# Editing a nanobody against a Lachnospiraceae DUF3846 protein

The target was a DUF3846 domain-containing protein from Lachnospiraceae.

Target sequence: MKQEKIQAYLLRVNKLSGVVYKGYLAEVDNILEAEQRYVNYDEPHGLIAVVSITDKIDVICNDEGKLKNFPMNRFFVDDDGGVWDLLVGNAMCVRHNKDGEFTSILPEDIPVIEKHLVPIYPQGLIDYDESEERL

Starting nanobody, numbered sequentially: QVQLVETGGGLVQPGGSLRLSCTASGFTEDIKVMTWYRQAPGKQRELVAVIIVKPDETNYTDSVRGRFTISRDNTKNMVYLQMNSLKPEDTAVYYCNVNGDSSWGQGTQVTVSS

Predicted complex (target, then binder):
């Protein structure tokens, strides 16, 4: 089955250093490969979790990241500003359609994502060198 | 409106222990998350430990995992950081935070030196 290319909003954290990066858009050529390479840090047979933050936006992350001590990345925040969970490890934010298929993040989604996924650091984040990003 | 007061810092030898306390007041909402951050001179403030009240979960940055323990008093708006096996690299001003609020206390200085 041919995978459809989509635009995802990436929330990267370096597994070794714990450096948390500013979110950025990237084209994902193969979402199944990105899940293993990026979300699971190339660990074989890594489990994936999908967490909805709105009725349209999902967060793809590692299902066992807390057990594996993946570095802390973002706080999950509800519409009222309350923190309800901790995101660890790399994540991909995507939309879904009515058929449950993942689709591209739109530019207007970015403020919504940033409202619901708040960096664990109180000061600004650094840019990741996305010029080499091919997922 | 929100006030945070950190106490318990001091000068300690390597391998020693300290217990930090944070008193939070001025809240109008239930406390859902409590954190400890630290900032060494010339460095950015980094998260050290977090406790999420529901589902009652803790997490730590790798450099302190197994040495530091975050806890809270279930009946009070207080959060603690038990610091064991202290190292010189733990030297920093330590700050607590509640619910990701933009307010900060003055912090408490921890110095690990012989």
């Amino acid at each position: 089955m041919k995978q459809e290319k989509i635009q995802a909003y990436l929330l990267r954290v370096n597994k070794l250093s714990g450096v948390v990066y500013k979110g950025y858009l990237a084209e994902v050529d193969n979402i199944l490969e990105a899940e293993q390479r990026y979300v699971n840090y190339d660990e074989p047979h890594g489990l994936i979790a999908v967490v909805s933050i709105t009725d349209k936006i999902d967060v793809i992350c590692n299902d066992e990241g807390k057990l594996k001590n993946f570095p802390m990345n973002r706080f999950f925040v509800d519409d009222d500003g309350g923190v309800w969970d901790l995101l660890v490890g790399n994540a991909m934010c995507v939309r879904h359609n009515k058929d449950g298929e993942f689709t591209s993040i739109l530019p207007e989604d970015i403020p919504v994502i940033e409202k619901h996924l708040v960096p664990i650091y109180p000061q600004g984040l650094i840019d990741y060198d996305e010029s080499e990003e091919r997922l | 409106q929100v006030q945070l007061v950190e106490t318990g810092g001091g000068l300690v030898q390597p391998g020693g222990s300290l217990r930090l306390s944070c008193t939070a007041s001025g809240f109008t909402e239930d406390i859902k998350v409590m954190t400890w951050y630290r900032q060494a001179p010339g460095k950015q403030r980094e998260l050290v430990a977090v406790i999420i009240v529901k589902p009652d979960e803790t997490n730590y940055t790798d450099s302190v995992r197994g040495r530091f323990t975050i806890s809270r008093d279930n009946t009070k708006n207080m959060v603690y950081l038990q610091m064991n096996s202290l190292k010189p690299e733990d030297t920093a001003v330590y700050y607590c935070n509640v619910n990701g609020d933009s307010s900060w206390g003055q912090g408490t200085q921890v110095t690990v030196s012989s």

Every structure and every effect on binding described here came from computation, with nothing measured experimentally.

## 1. K32Y and E57S

Binding-wise, the K32Y/E57S variant was predicted to be impaired. In the binder's CDR1, K32 had only grazed target D78, G82 and V83, and tyrosine settled against the last two. In CDR2, however, E57 had formed a salt bridge with target K66, whereas the short, neutral serine made no lasting contact. That loss probably outweighed the added packing.

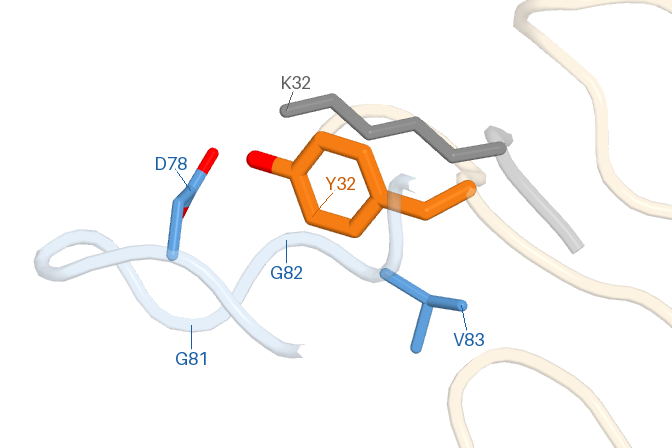
K32Y near target D78, G82 and V83, with the old side chain in gray, the new one in orange and target residues in blue. Throughout, dashed lines are the polar contacts of just the one model drawn; the discussion ignores those that don't recur across predictions.

## 2. V50T and N59P

V50T with N59P made the binder's predicted binding far worse. These CDR2 residues had covered hydrophobic surface, V50 against target F75 and N59 against target M72 and L86. The variant could not be placed reliably on the target. Threonine may have been too polar beside the aromatic ring, or proline may have strained the backbone.

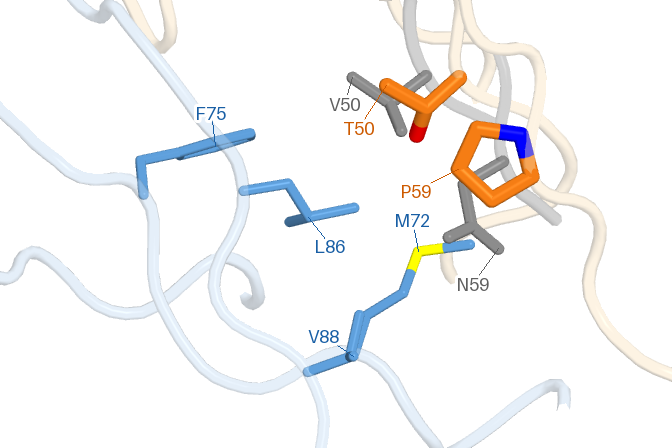
N59P and V50T with target M72, F75, L86 and V88.

## 3. K54R and E57I

With K54R and E57I introduced into CDR2, the computed verdict was impairment. The binder adopted a different pose, in which I57 lay against target L86 and the salt bridge to target K66 was gone. K54 had brushed target W84, while R54 found no consistent partner. A hydrophobic contact seemed a poor exchange for the charge pair, although K54R could have contributed.

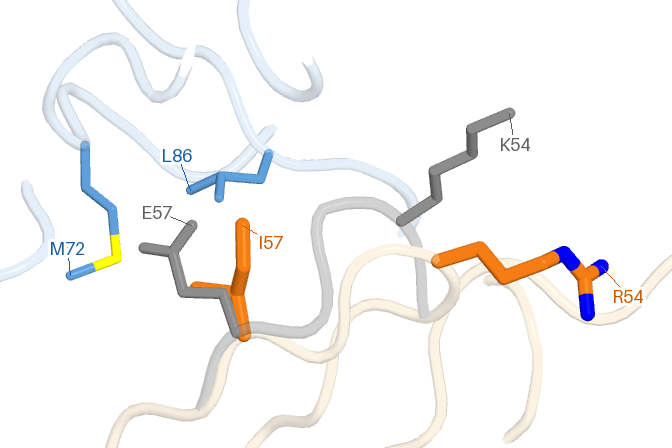
E57I and K54R with target M72 and L86, the old binder superimposed on the new pose.

## 4. M34L and E57S

Comparing M34L/E57S with the parent sequence, the predicted advantage went to the parent. Neither methionine nor leucine at CDR1 position 34 engaged the target steadily. S57 again gave up the salt bridge and packing with target K66, and framework W104 lost its contact with target P122. A third setback involving E57 suggested that its negative charge was useful, despite the nearby acidic target D85.

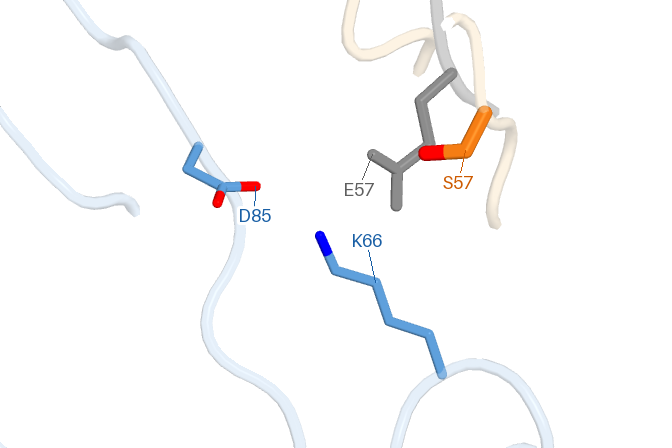
E57S with target K66 and D85.

## 5. V33E and I52W

The modelled effect of V33E and I52W on binding was strongly detrimental. V33 in CDR1 had rested on target V83, and I52 in CDR2 on target D85 and L86. No dependable pose emerged for the variant. Placing a carboxylate against valine is generally costly, and tryptophan may have been too bulky, so either edit could have been responsible.

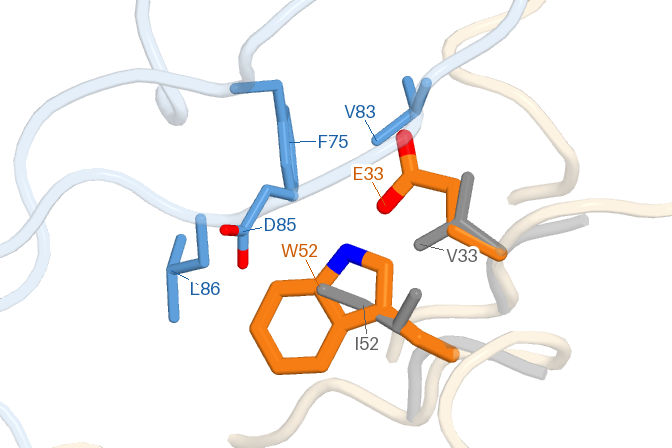
I52W and V33E with target F75, V83, D85 and L86, the variant superimposed on the earlier design's pose.

## 6. E29G and K32H

Carrying E29G and K32H, the binder was predicted to bind better than the parent sequence. CDR1 position 29 had no regular contact before or after. H32 packed against target G82 and V83, which lysine had only skimmed, and binder I52 also gained contact with target V83. The compact ring plausibly fitted this patch well, although an indirect effect of glycine on the loop remained possible. Both edits entered the parent sequence.

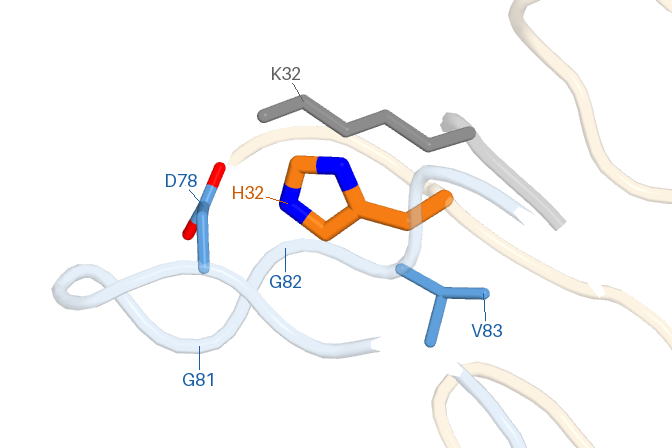
K32H with target D78, G81, G82 and V83.

## 7. P55V and N59S

Predicted binding was severely impaired in the P55V/N59S variant. In CDR2, valine at 55 grazed target W84 just as proline had, but S59 scarcely reached target M72 and L86, where asparagine had packed. Binder E57 also stopped packing against target K66. New contacts from framework Y37 and L47 to target Y121 did not compensate. The shorter side chain at 59 looked the likelier cause.

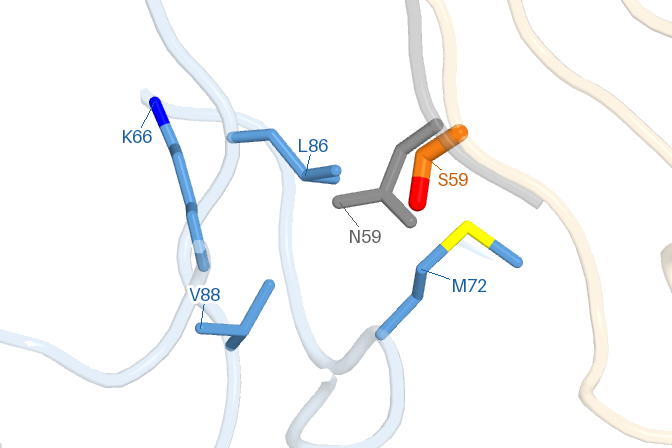
N59S with target K66, M72, L86 and V88.

## 8. V33I and I52L

V33I and I52L together made the binder bind worse in the prediction. I33 kept the contacts that valine had in the parent, with target F75 and V83. I52 had spanned target V83, W84, D85 and L86, but leucine retained only D85. Since the two side chains are isomers, this pointed to shape: isoleucine's branch next to the backbone may have suited this stretch better.

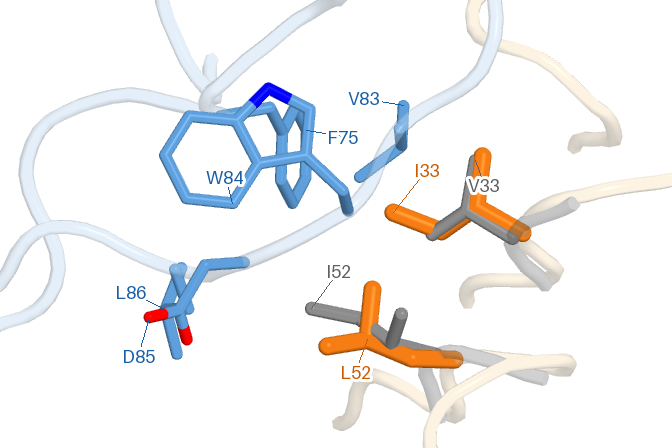
I52L and V33I with target F75 and V83 through L86.

## 9. I52P and P55E

When I52P and P55E went into CDR2, the computed verdict was a large impairment. No trustworthy pose was found, so the new contacts were unknown. Proline probably could not reproduce isoleucine's coverage of target V83 through L86. Glutamate, replacing a proline that lightly touched target W84, may also have been repelled by the adjacent target D85.

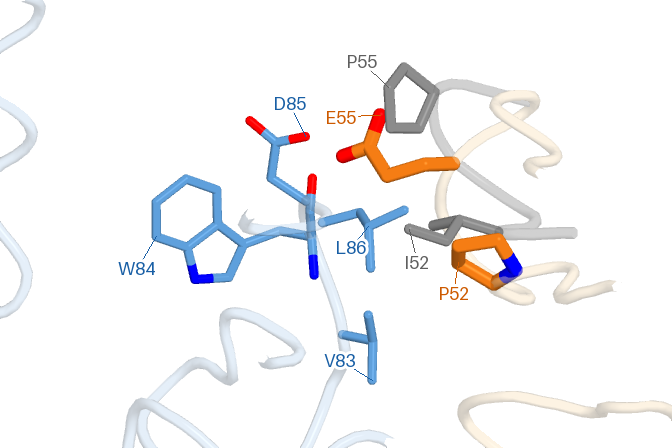
I52P and P55E with target V83, W84, D85 and L86.

## 10. V50P and I52V

Between V50P/I52V and the parent sequence, predicted binding heavily favored the parent. P50 still met target F75 and added target M72, while framework R65 gained a hydrogen bond to target N69. V52, though, held only target V83 from the stretch that isoleucine had covered. Losing that reach, perhaps alongside backbone strain from proline, could explain the drop.

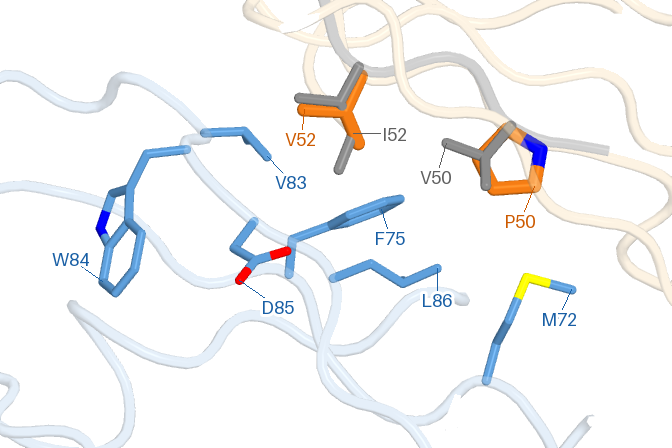
I52V and V50P with target M72, F75 and V83 through L86.

## 11. I52E and E57L

The predicted effect of I52E and E57L was highly detrimental. The variant's position on the target was too uncertain to assign contacts. Judging from the parent, the edits removed the acid paired with target K66 and put one beside target D85 and L86, where charge repulsion and nonpolar surroundings would both be expected to disfavor it.

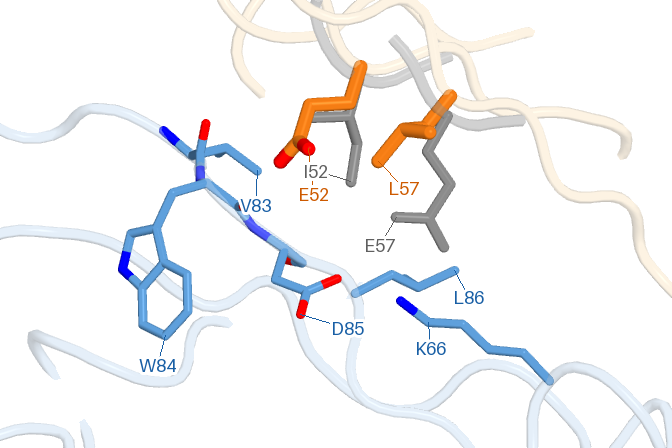
I52E and E57L with target K66 and V83 through L86, the variant overlaid on the earlier design's pose.

## 12. P55R and S102D

With P55R and S102D, the binder outdid the parent sequence in computed binding. Where proline had merely brushed target W84, R55 packed against target W84 and D85 and formed a salt bridge with D85. That pairing presumably outweighed its closeness to the positive target K66. Position 102 in CDR3 made no stable contact either way.

Elsewhere, binder H32 gained a hydrogen bond to the backbone of target V83, K54 packed against target W84, and I52 exchanged target V83 for F75, while E57 lost its packing with target K66. Both edits were carried forward.

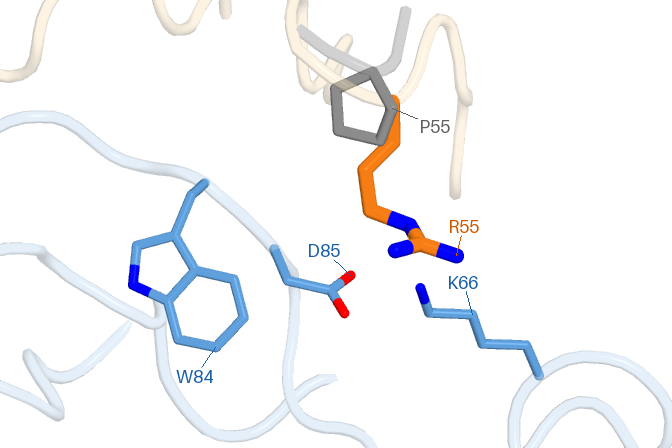
P55R with target K66, W84 and D85.

## 13. M34L and G100L

In terms of predicted binding, the M34L/G100L variant was improved. Glycine at CDR3 position 100 had made no sustained contact, whereas leucine reached target F75 and V83, adding a nonpolar side chain to a nonpolar surface. Position 34 still had no target partner, making G100L the more plausible contributor, although it was not tested alone. This variant became the parent sequence.

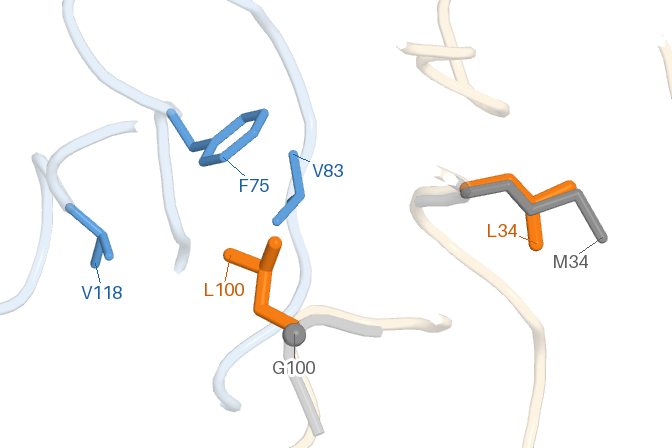
G100L and M34L with target F75, V83 and V118.

## 14. H32K and V33S

H32K with V33S made little difference to predicted binding. Both CDR1 positions still lay against target V83, although position 32 lost target G82. The contacts did not explain why lysine was now tolerated; perhaps binder R55 and L100 had reduced the reliance on CDR1. The parent sequence was retained.

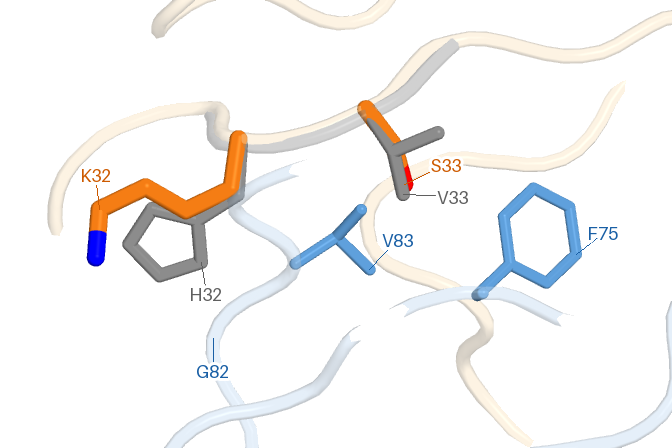
H32K and V33S with target F75, G82 and V83.

## 15. H32S and V33L

For H32S and V33L, the computed verdict was essentially no change. S32 kept the packing against target G82 and V83 and hydrogen-bonded to the latter's backbone, while the longer L33 added target F75. Binder L100 gained target V118, but framework R45 lost its backbone hydrogen bond to target Q123. The gains and the loss may have cancelled out, and neither edit was kept.

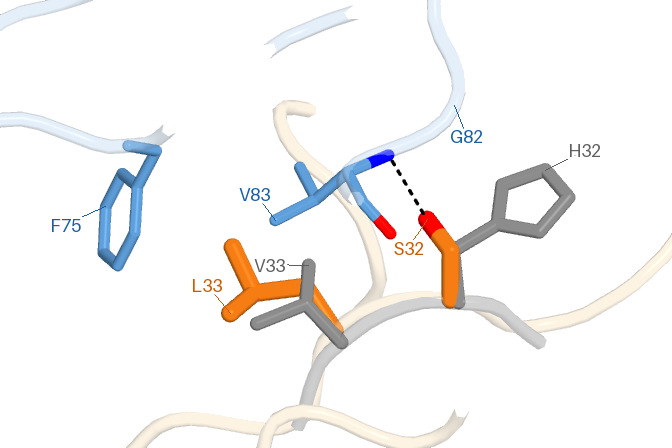
H32S and V33L with target F75, G82 and V83.

## 16. H32Y and R55N

Set against H32Y/R55N, the parent sequence held the predicted advantage. Y32 covered target G82 and V83 as histidine had, but N55 lost both the packing and the salt bridge with target D85. Framework Q44 and R45 also let go of target Q123, while binder I52 traded target L86 for W84 and E57 regained packing with target K66. The missing charge pair was the simplest explanation.

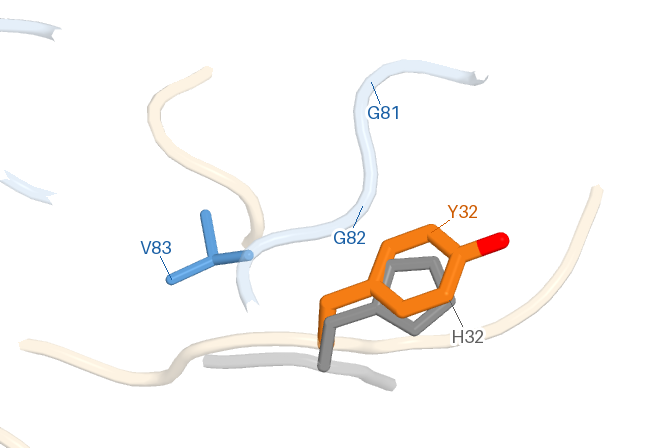
H32Y with target G81, G82 and V83.

## 17. I52F and L100Y

The effect of I52F and L100Y on modelled binding was sharply detrimental. F52 added target V83 and W84 to isoleucine's contacts. Y100 kept target F75, swapped target V83 for V118 and hydrogen-bonded to the backbone of target P119. Binder R55 gained a hydrogen bond to the backbone of target W84, but H32 came away from target G82 and V83, and K54 from target W84. The larger rings may have made their contacts by displacing their neighbors.

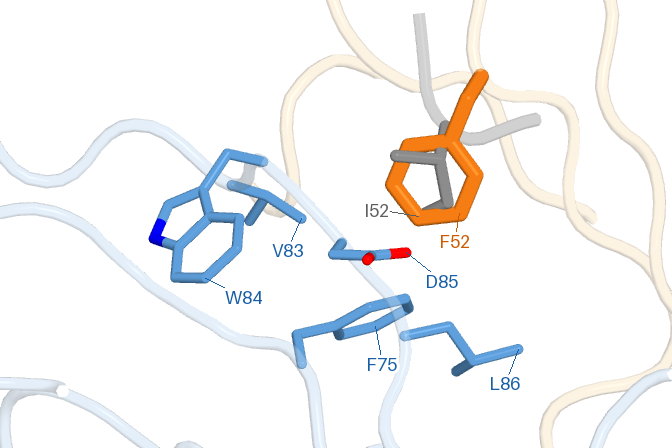
I52F with target F75 and V83 through L86.

## 18. V50I and R55L

Carrying V50I and R55L, the binder was expected to bind worse than the parent sequence. I50 turned glancing contacts with target F75 and L86 into packing, but binder I52 lost target F75, and framework Q44 and R45 lost target Q123. L55 still touched target D85 without being able to form a salt bridge, again suggesting that arginine's charge mattered.

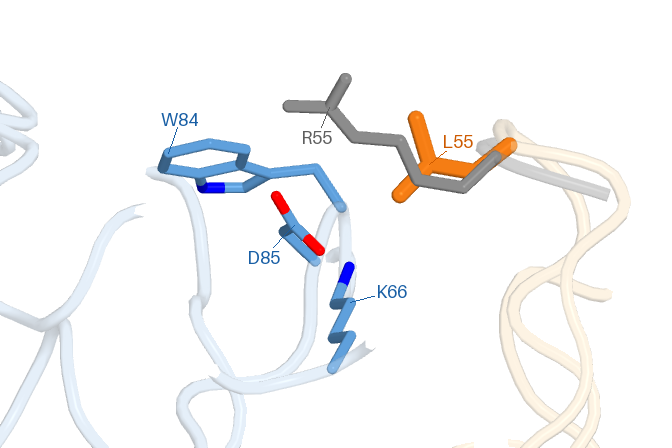
R55L with target K66, W84 and D85.

## The final design and what the target wants

The best design was variant 13, carrying E29G, K32H, M34L, P55R, G100L and S102D. Its predicted binding was far better than the starting nanobody's, and its interface was modelled with confidence.

Final sequence: QVQLVETGGGLVQPGGSLRLSCTASGFTGDIHVLTWYRQAPGKQRELVAVIIVKRDETNYTDSVRGRFTISRDNTKNMVYLQMNSLKPEDTAVYYCNVNLDDSWGQGTQVTVSS

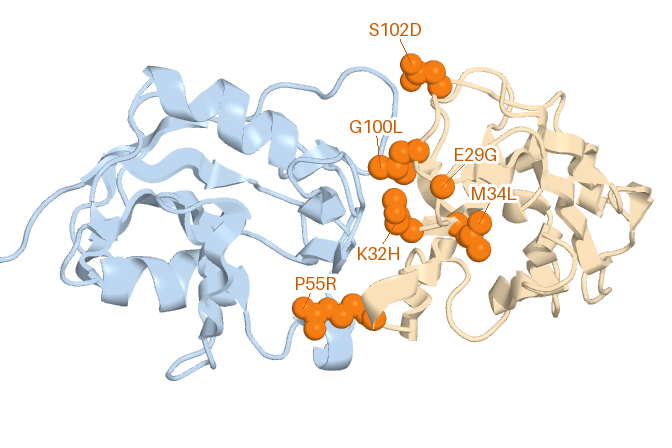
The whole final complex, with the target in pale blue, the binder in pale orange and side chains that differ from the start as orange spheres.

The predictions favored medium-sized aliphatic side chains over the target's hydrophobic surface: binder I52 against target F75, D85 and L86, and binder L100 against target F75 and V83. They also favored keeping binder V50, and N59 against target M72 and L86. Beside this packing, complementary charges did best, with binder R55 paired to target D85 and binder E57 to target K66. Binder positions 32 and 33, around target V83, accepted several side chains once R55 and L100 were present.

The unedited framework supplied the rest of the main contacts. Binder Y37, Q44, R45, L47 and W104 met the target loop from I120 to Q123, and R65 rested on target N69.

Since edits always came in pairs, individual blame remained an inference. Still, the predictions argued against removing either salt bridge, shortening N59, or putting proline at binder positions 50, 52 or 59. Above all, they favored leaving I52 alone: every variant that replaced it fared worse, whether the substitute was smaller, aromatic, acidic or just differently branched.